User: A lone arginine stands out in a largely hydrophobic site on a T9SS type A sorting domain-containing protein from Hymenobacter sp. I have a 68-residue minibinder for that site.

The target: VAGYLIPTRVLATQSQQQRDEMVELYPNPASTELTVRLPVSSKTPVQVSLLTVLGKTVQTTAIASGQLQQGAKLNLSDVANGLYIVQLRSSAGTFTKRVVIQH

The starting binder: SLEKIRKLISRIADEAVENDNPLEAGRRVLRILKENGFSDEEIEELMEEFEEQLADRYLEYWRRRQQG

Folding the sequences together gives this model.
Amino acid sequence: VAGYLIPTRVLATQSQQQRDEMVELYPNPASTELTVRLPVSSKTPVQVSLLTVLGKTVQTTAIASGQLQQGAKLNLSDVANGLYIVQLRSSAGTFTKRVVIQH
Amino acid sequence: SLEKIRKLISRIADEAVENDNPLEAGRRVLRILKENGFSDEEIEELMEEFEEQLADRYLEYWRRRQQG
């Protein structure tokens, strides 16, 4: 019988990947300045951190969600070239995105 | 040997981009270097090399996705 085939792949949670996709970073690669946009409301300032691939914090700052909704600018002048992770921690959750810094 | 370690690091960088998990890849490379007895100075140099290799691969990956 040519039966109805149900995919055997169990759905993995997609919610974290969808939240991370809400983060906009530009330009990428970035040089001295990076604009970070996150269109979510947060009751408290969002903690924005730049991490190395070992998870070491290179910069951190608190930014109001209204500024992140419009696009907040980070100064990268003192950051060495390489791959970094931008982490945004808010009351709505944690968001991450990769960026390459290239001067 | 150092050459074998560099080839392994290169493969880990490829996998890290495909899996989009650079923090896990970084920890894995660090563990391998420590297990193979590299000095702190050698580890610092090799981790910098890894970070640059990973950046290059992410740039290439993003470029290909933008062009289809």

Expert: Every structure and effect on binding here is a computational prediction, not a measurement. Each round is compared with the parent, the best design so far.

User: Binder Y58, in helix 3, rests against target L83 and R98. Would dropping Y58G from the panel mean missing a better binder?

Expert: No, predicted binding declines. The binder has no reliable placement, perhaps because glycine removes the ring and loosens the helix.

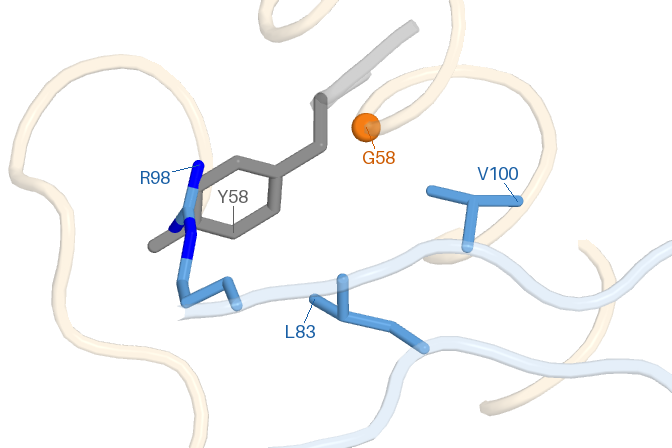
Y58G is shown with the old side chain gray, the new residue orange, and target L83, R98 and V100 blue. Dashes in these pictures mark polar contacts in a single prediction; the text goes by what most predictions agree on, which may be fewer bonds.

User: Binder G26, in helix 2, grazes target V53 and L54, while W62, in helix 3, meets target N28, R98 and V100. How would you describe the impact of G26M+W62F?

Expert: Most likely negative, by prediction. No convincing complex emerges, and neither mutation can be blamed alone.

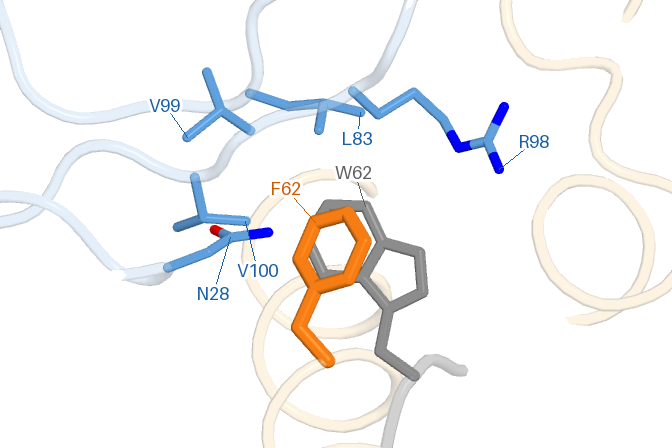
W62F is shown with target N28, R98 and V100.

User: The binder's loop residue D20 forms a salt bridge with target R98. Is D20Y expected to increase affinity?

Expert: No, a decrease is expected. The binding mode becomes uncertain, plausibly because tyrosine lacks the charge to pair with arginine.

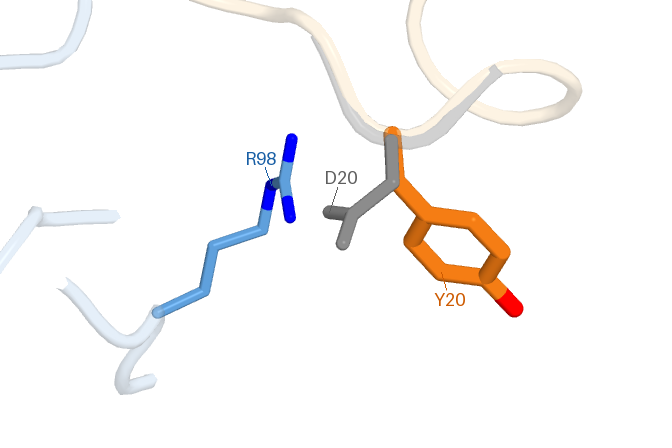
D20Y is shown with target R98.

User: Binder L23, in helix 2, touches target V53, L54 and I85, and W62 still meets target N28, R98 and V100. Is the effect of L23M+W62Y positive, negative, or null?

Expert: Positive, as modelled, so this becomes the parent. M23 keeps target V53 and I85, and Y62 lies against target N28, P29 and V100. Binder L30 and A55 lose target L54 and V100, respectively. Flexible methionine or the smaller ring may fit better, but this round cannot separate them.

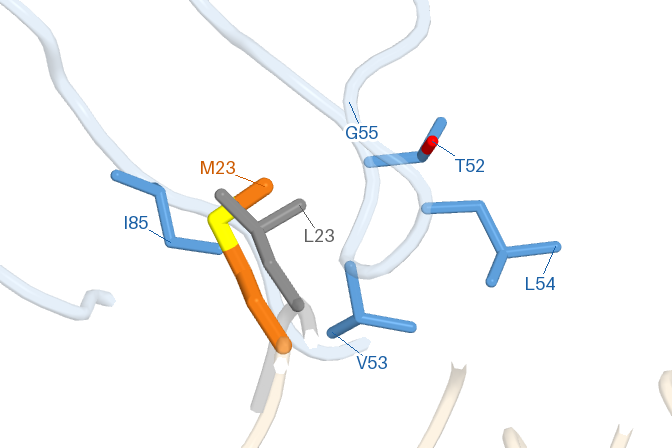
L23M is shown with target V53, L54 and I85.

User: In binder helix 3, A55 contacts target G82 and L83, and Q66 brushes target N28 and P29. Would skipping A55V+Q66R mean missing a better binder?

Expert: No, computed binding weakens. V55 finds no new partners, R66 makes no lasting contact, and binder P22 loses target R98, though binder L30 regains target L54. Valine's poor fit to helices may contribute.

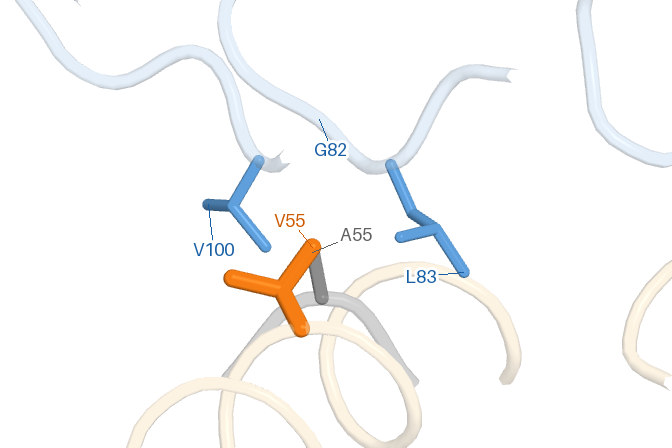
A55V is shown with target G82, L83 and V100.

User: In this parent, binder Y58 leans on target L83. What impact does Y58G have here?

Expert: A strongly negative one is predicted. No dependable pose remains, suggesting that the ring helps seat this parent.

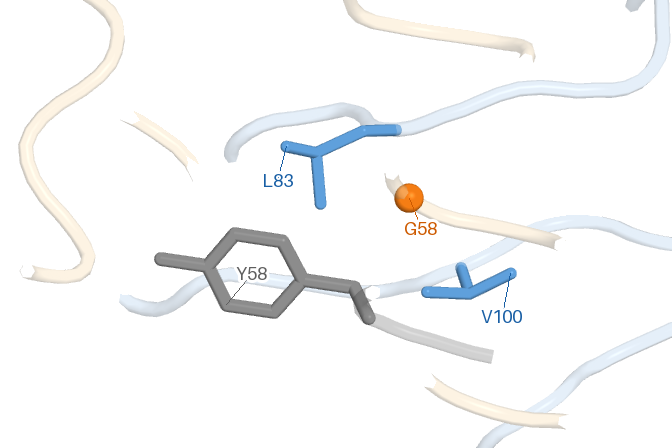
Y58G is shown with target L83 and V100.

User: Binder Y61, in helix 3, has no consistent target contact. Is Y61W expected to increase affinity?

Expert: Yes, an increase is expected, and it carries forward. W61 reaches target R98, while binder P22 loses that contact. The larger ring probably offers arginine a broader surface.

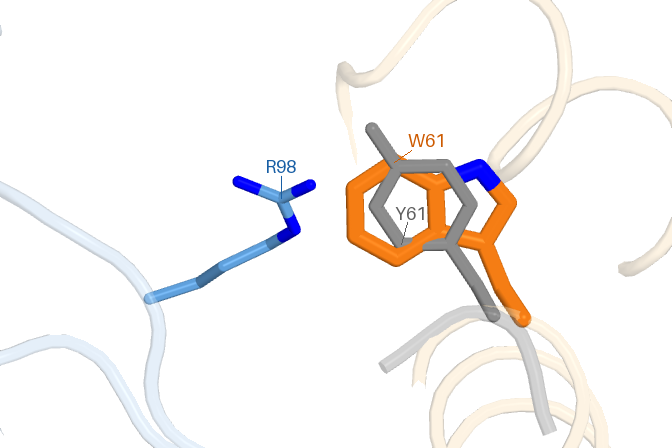
Y61W is shown with target R98.

User: Binder A55 still sits against target G82 and L83. Is A55F positive, negative, or null?

Expert: Positive in the prediction, giving a new parent. F55 spans target N81, G82, V100 and Q102, and binder L54 gains target V53. The ring probably covers surface that alanine cannot reach, with the target's glycine leaving it room.

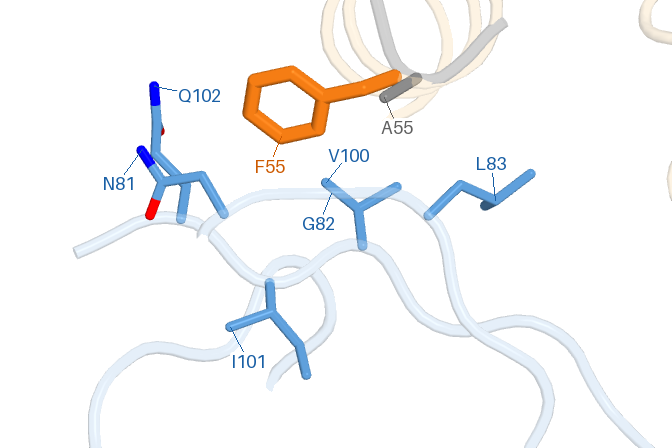
A55F is shown with target N81, G82, V100 and Q102.

User: Binder M23 contacts target V53 and I85. Would I miss a better binder by omitting M23G?

Expert: No, predicted binding falls. Glycine only skims those residues, presumably giving up hydrophobic burial.

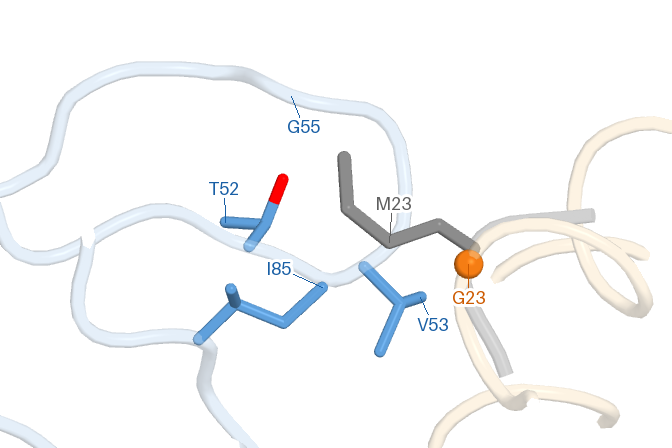
M23G is shown with target V53 and I85.

User: Binder G26 now just grazes target L54. How would you describe the impact of G26A?

Expert: Most likely positive, as computed, so it joins the parent. A26 nestles against target V53 and L54. Its methyl may fill a small gap and steady the helix.

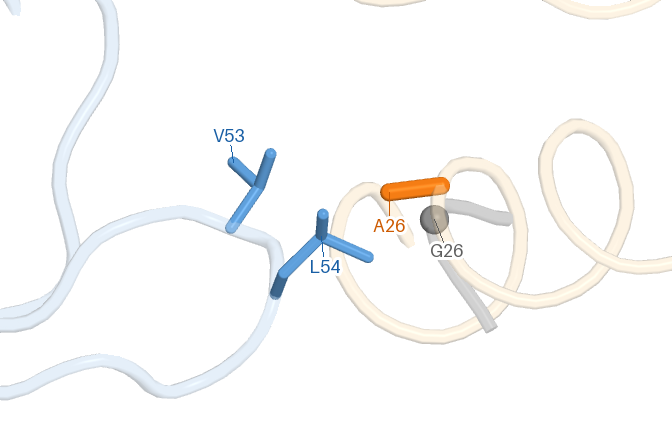
G26A is shown with target V53 and L54.

User: Binder E24, in helix 2, has no stable target partner. Should E24R increase affinity?

Expert: No, little change is expected, so the parent stays. R24 finds no partner either, which may explain that, although binder L30 picks up target L54.

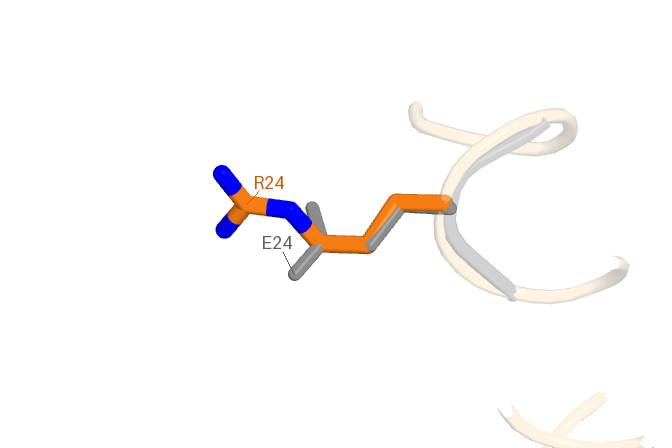
E24R is shown with no target residue close enough to draw.

User: Binder E52, in helix 3, also lacks a regular target contact. Is E24R+E52R positive, negative, or null?

Expert: Essentially null, by prediction. Neither arginine engages the target, so charge here seems to matter little.

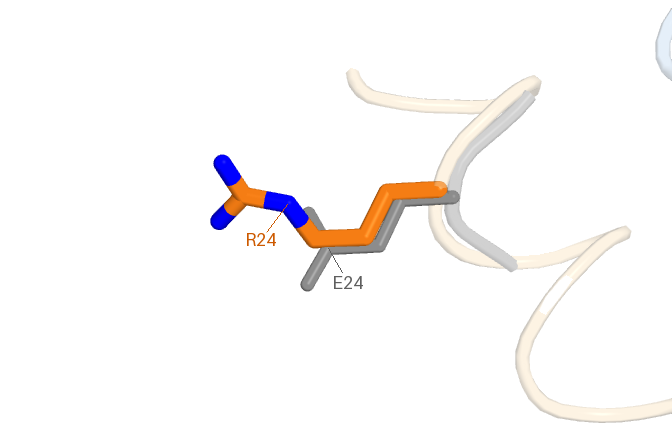
E24R, from E24R+E52R, is shown with no target residue nearby.

User: Binder E41, in helix 3, is similarly unengaged. Would dropping E24R+E41S cost me a better binder?

Expert: No, modelled binding is about the same, probably because both positions stay off the interface.

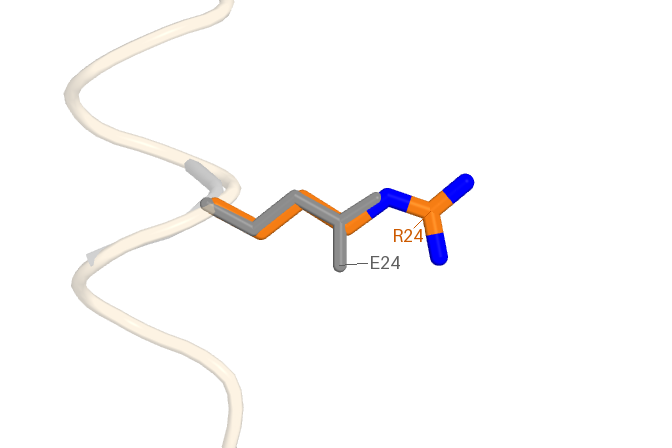
E24R, from E24R+E41S, is shown without target neighbours.

User: Binder K34, in helix 2, makes no lasting contact, while Y58 touches target L83 and R98. What is the impact of K34R+Y58G?

Expert: Most likely negligible, as predicted, and the parent stays. R34 remains unengaged, G58 brushes target L83 and V100, and binder V17 gains a backbone hydrogen bond to target R98. The contacts added since the earlier Y58G rounds may cushion the ring's loss, though a contribution from K34R cannot be excluded.

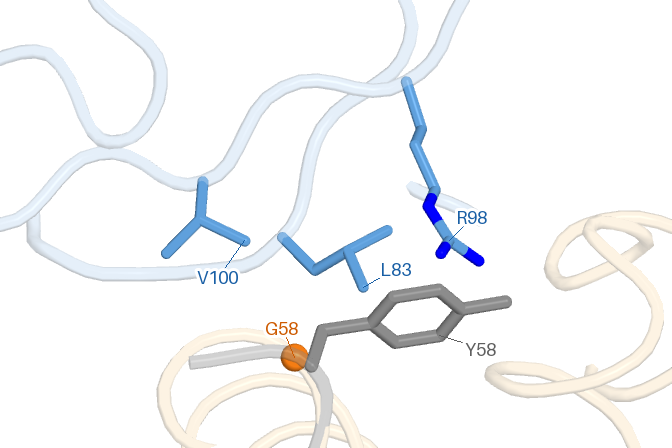
Y58G is shown with target L83, R98 and V100.

User: Binder Y62 lies against target N28, P29 and V100, hydrogen-bonding to N28, while its neighbour R63 has no steady partner. Is Y62W+R63L expected to increase affinity?

Expert: No, a large decrease is expected. W62 keeps target N28 and P29 but loses V100 and the hydrogen bond, and L63 is unengaged. That points to tyrosine's fit and hydroxyl, without clearing R63L.

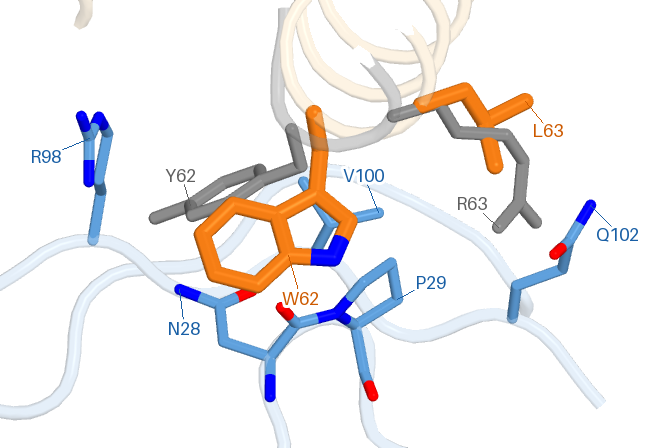
Y62W+R63L is shown with target N28, P29 and V100.

User: Binder R27, in helix 2, skims target L54, and Y58 contacts target L83 and R98. Is R27K+Y58Q positive, negative, or null?

Expert: Negative, as modelled. K27 makes no stable contact. Q58 touches target L83, R98 and V100 and hydrogen-bonds to R98, which also gains backbone hydrogen bonds with binder A16, V17 and D20. However, D20 loses its salt bridge and packing there, and binder A26 loses target L54. Those losses may outweigh the new bonds.

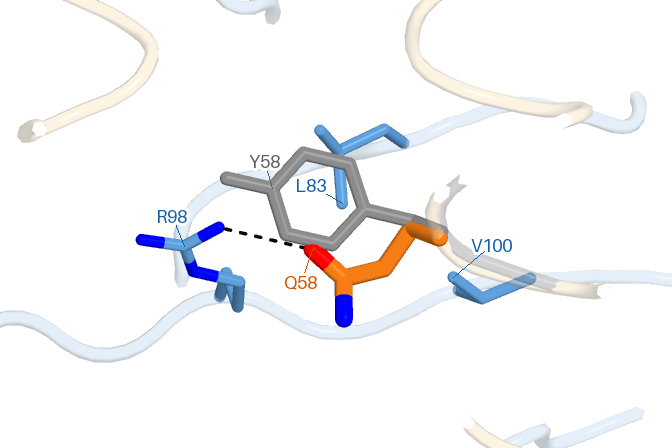
Y58Q is shown with target L83, R98 and V100.

User: Binder D20 lies against target R98 and pairs with its charge. Would leaving out D20A mean missing a better binder?

Expert: No, predicted binding drops sharply. A20 hardly reaches R98, though binder P22 gains target V53. As with D20Y, the missing charge is the likely cause.

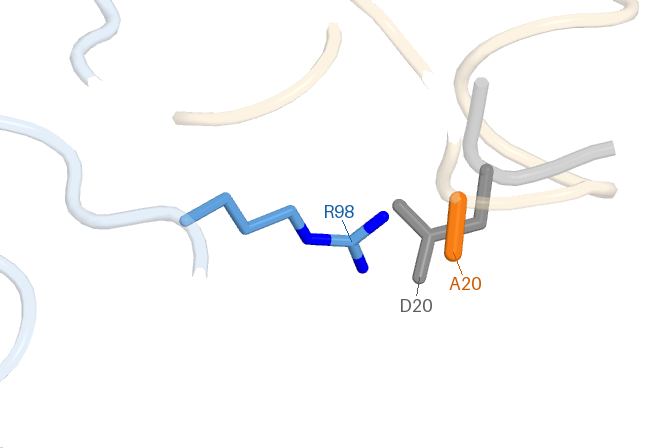
D20A is shown with target R98.

User: Binder M23 still meets target V53 and I85. How would you describe the impact of M23L?

Expert: Most likely negative, by computation. L23 holds only target V53. Binder A26 and L59 lose target L54 and P29, respectively, while binder E51 and Y58 gain target L54 and V100. Unbranched methionine seems to reach I85 more easily in this parent.

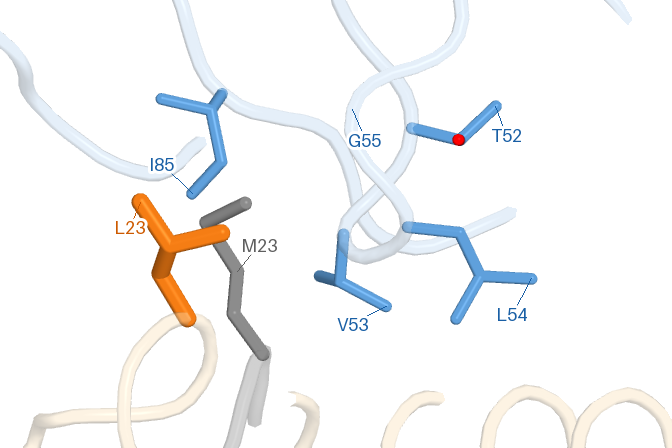
M23L is shown with target V53, L54 and I85.

User: Which design is best overall?

Expert: The one carrying L23M+G26A+A55F+Y61W+W62Y, which is predicted to bind far better than the start, with a confidently modelled interface.

Its sequence: SLEKIRKLISRIADEAVENDNPMEAARRVLRILKENGFSDEEIEELMEEFEEQLFDRYLEWYRRRQQG

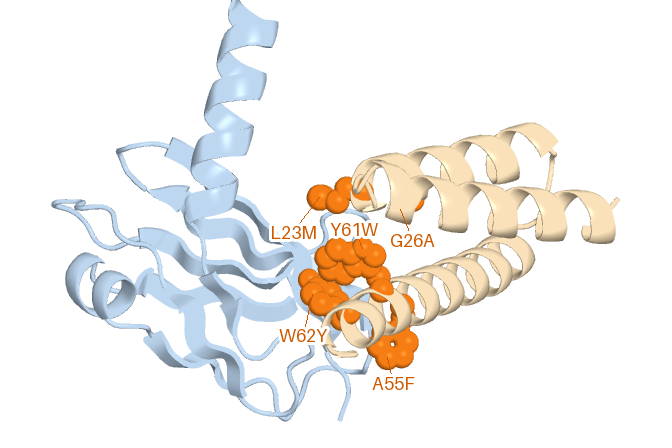
The final complex shows the target pale blue, the binder pale orange, and side chains changed from the start as orange spheres.

User: What does this target want from a binder?

Expert: The predictions favor aspartate at binder position 20 to pair with target R98, alongside well-fitted hydrophobic contacts. On helix 2, that means methionine at 23 and a small alanine at 26, covering target V53, L54 and I85.

On helix 3 they favor aromatics: F55 over target G82 and V100, Y58 against target L83 and R98, and Y62 hydrogen-bonding to target N28. Binder Y58 seems more dispensable in the improved interface. W61 is favored too, although its contact with target R98 is not a steady feature of the final model.

They argue against removing the charge at binder position 20, placing glycine or leucine at 23, or trading the salt bridge for hydrogen bonds. M26, V55, and F62 or W62 are suspect only from paired mutations. Charge changes at 24, 41 and 52 bring no predicted gain.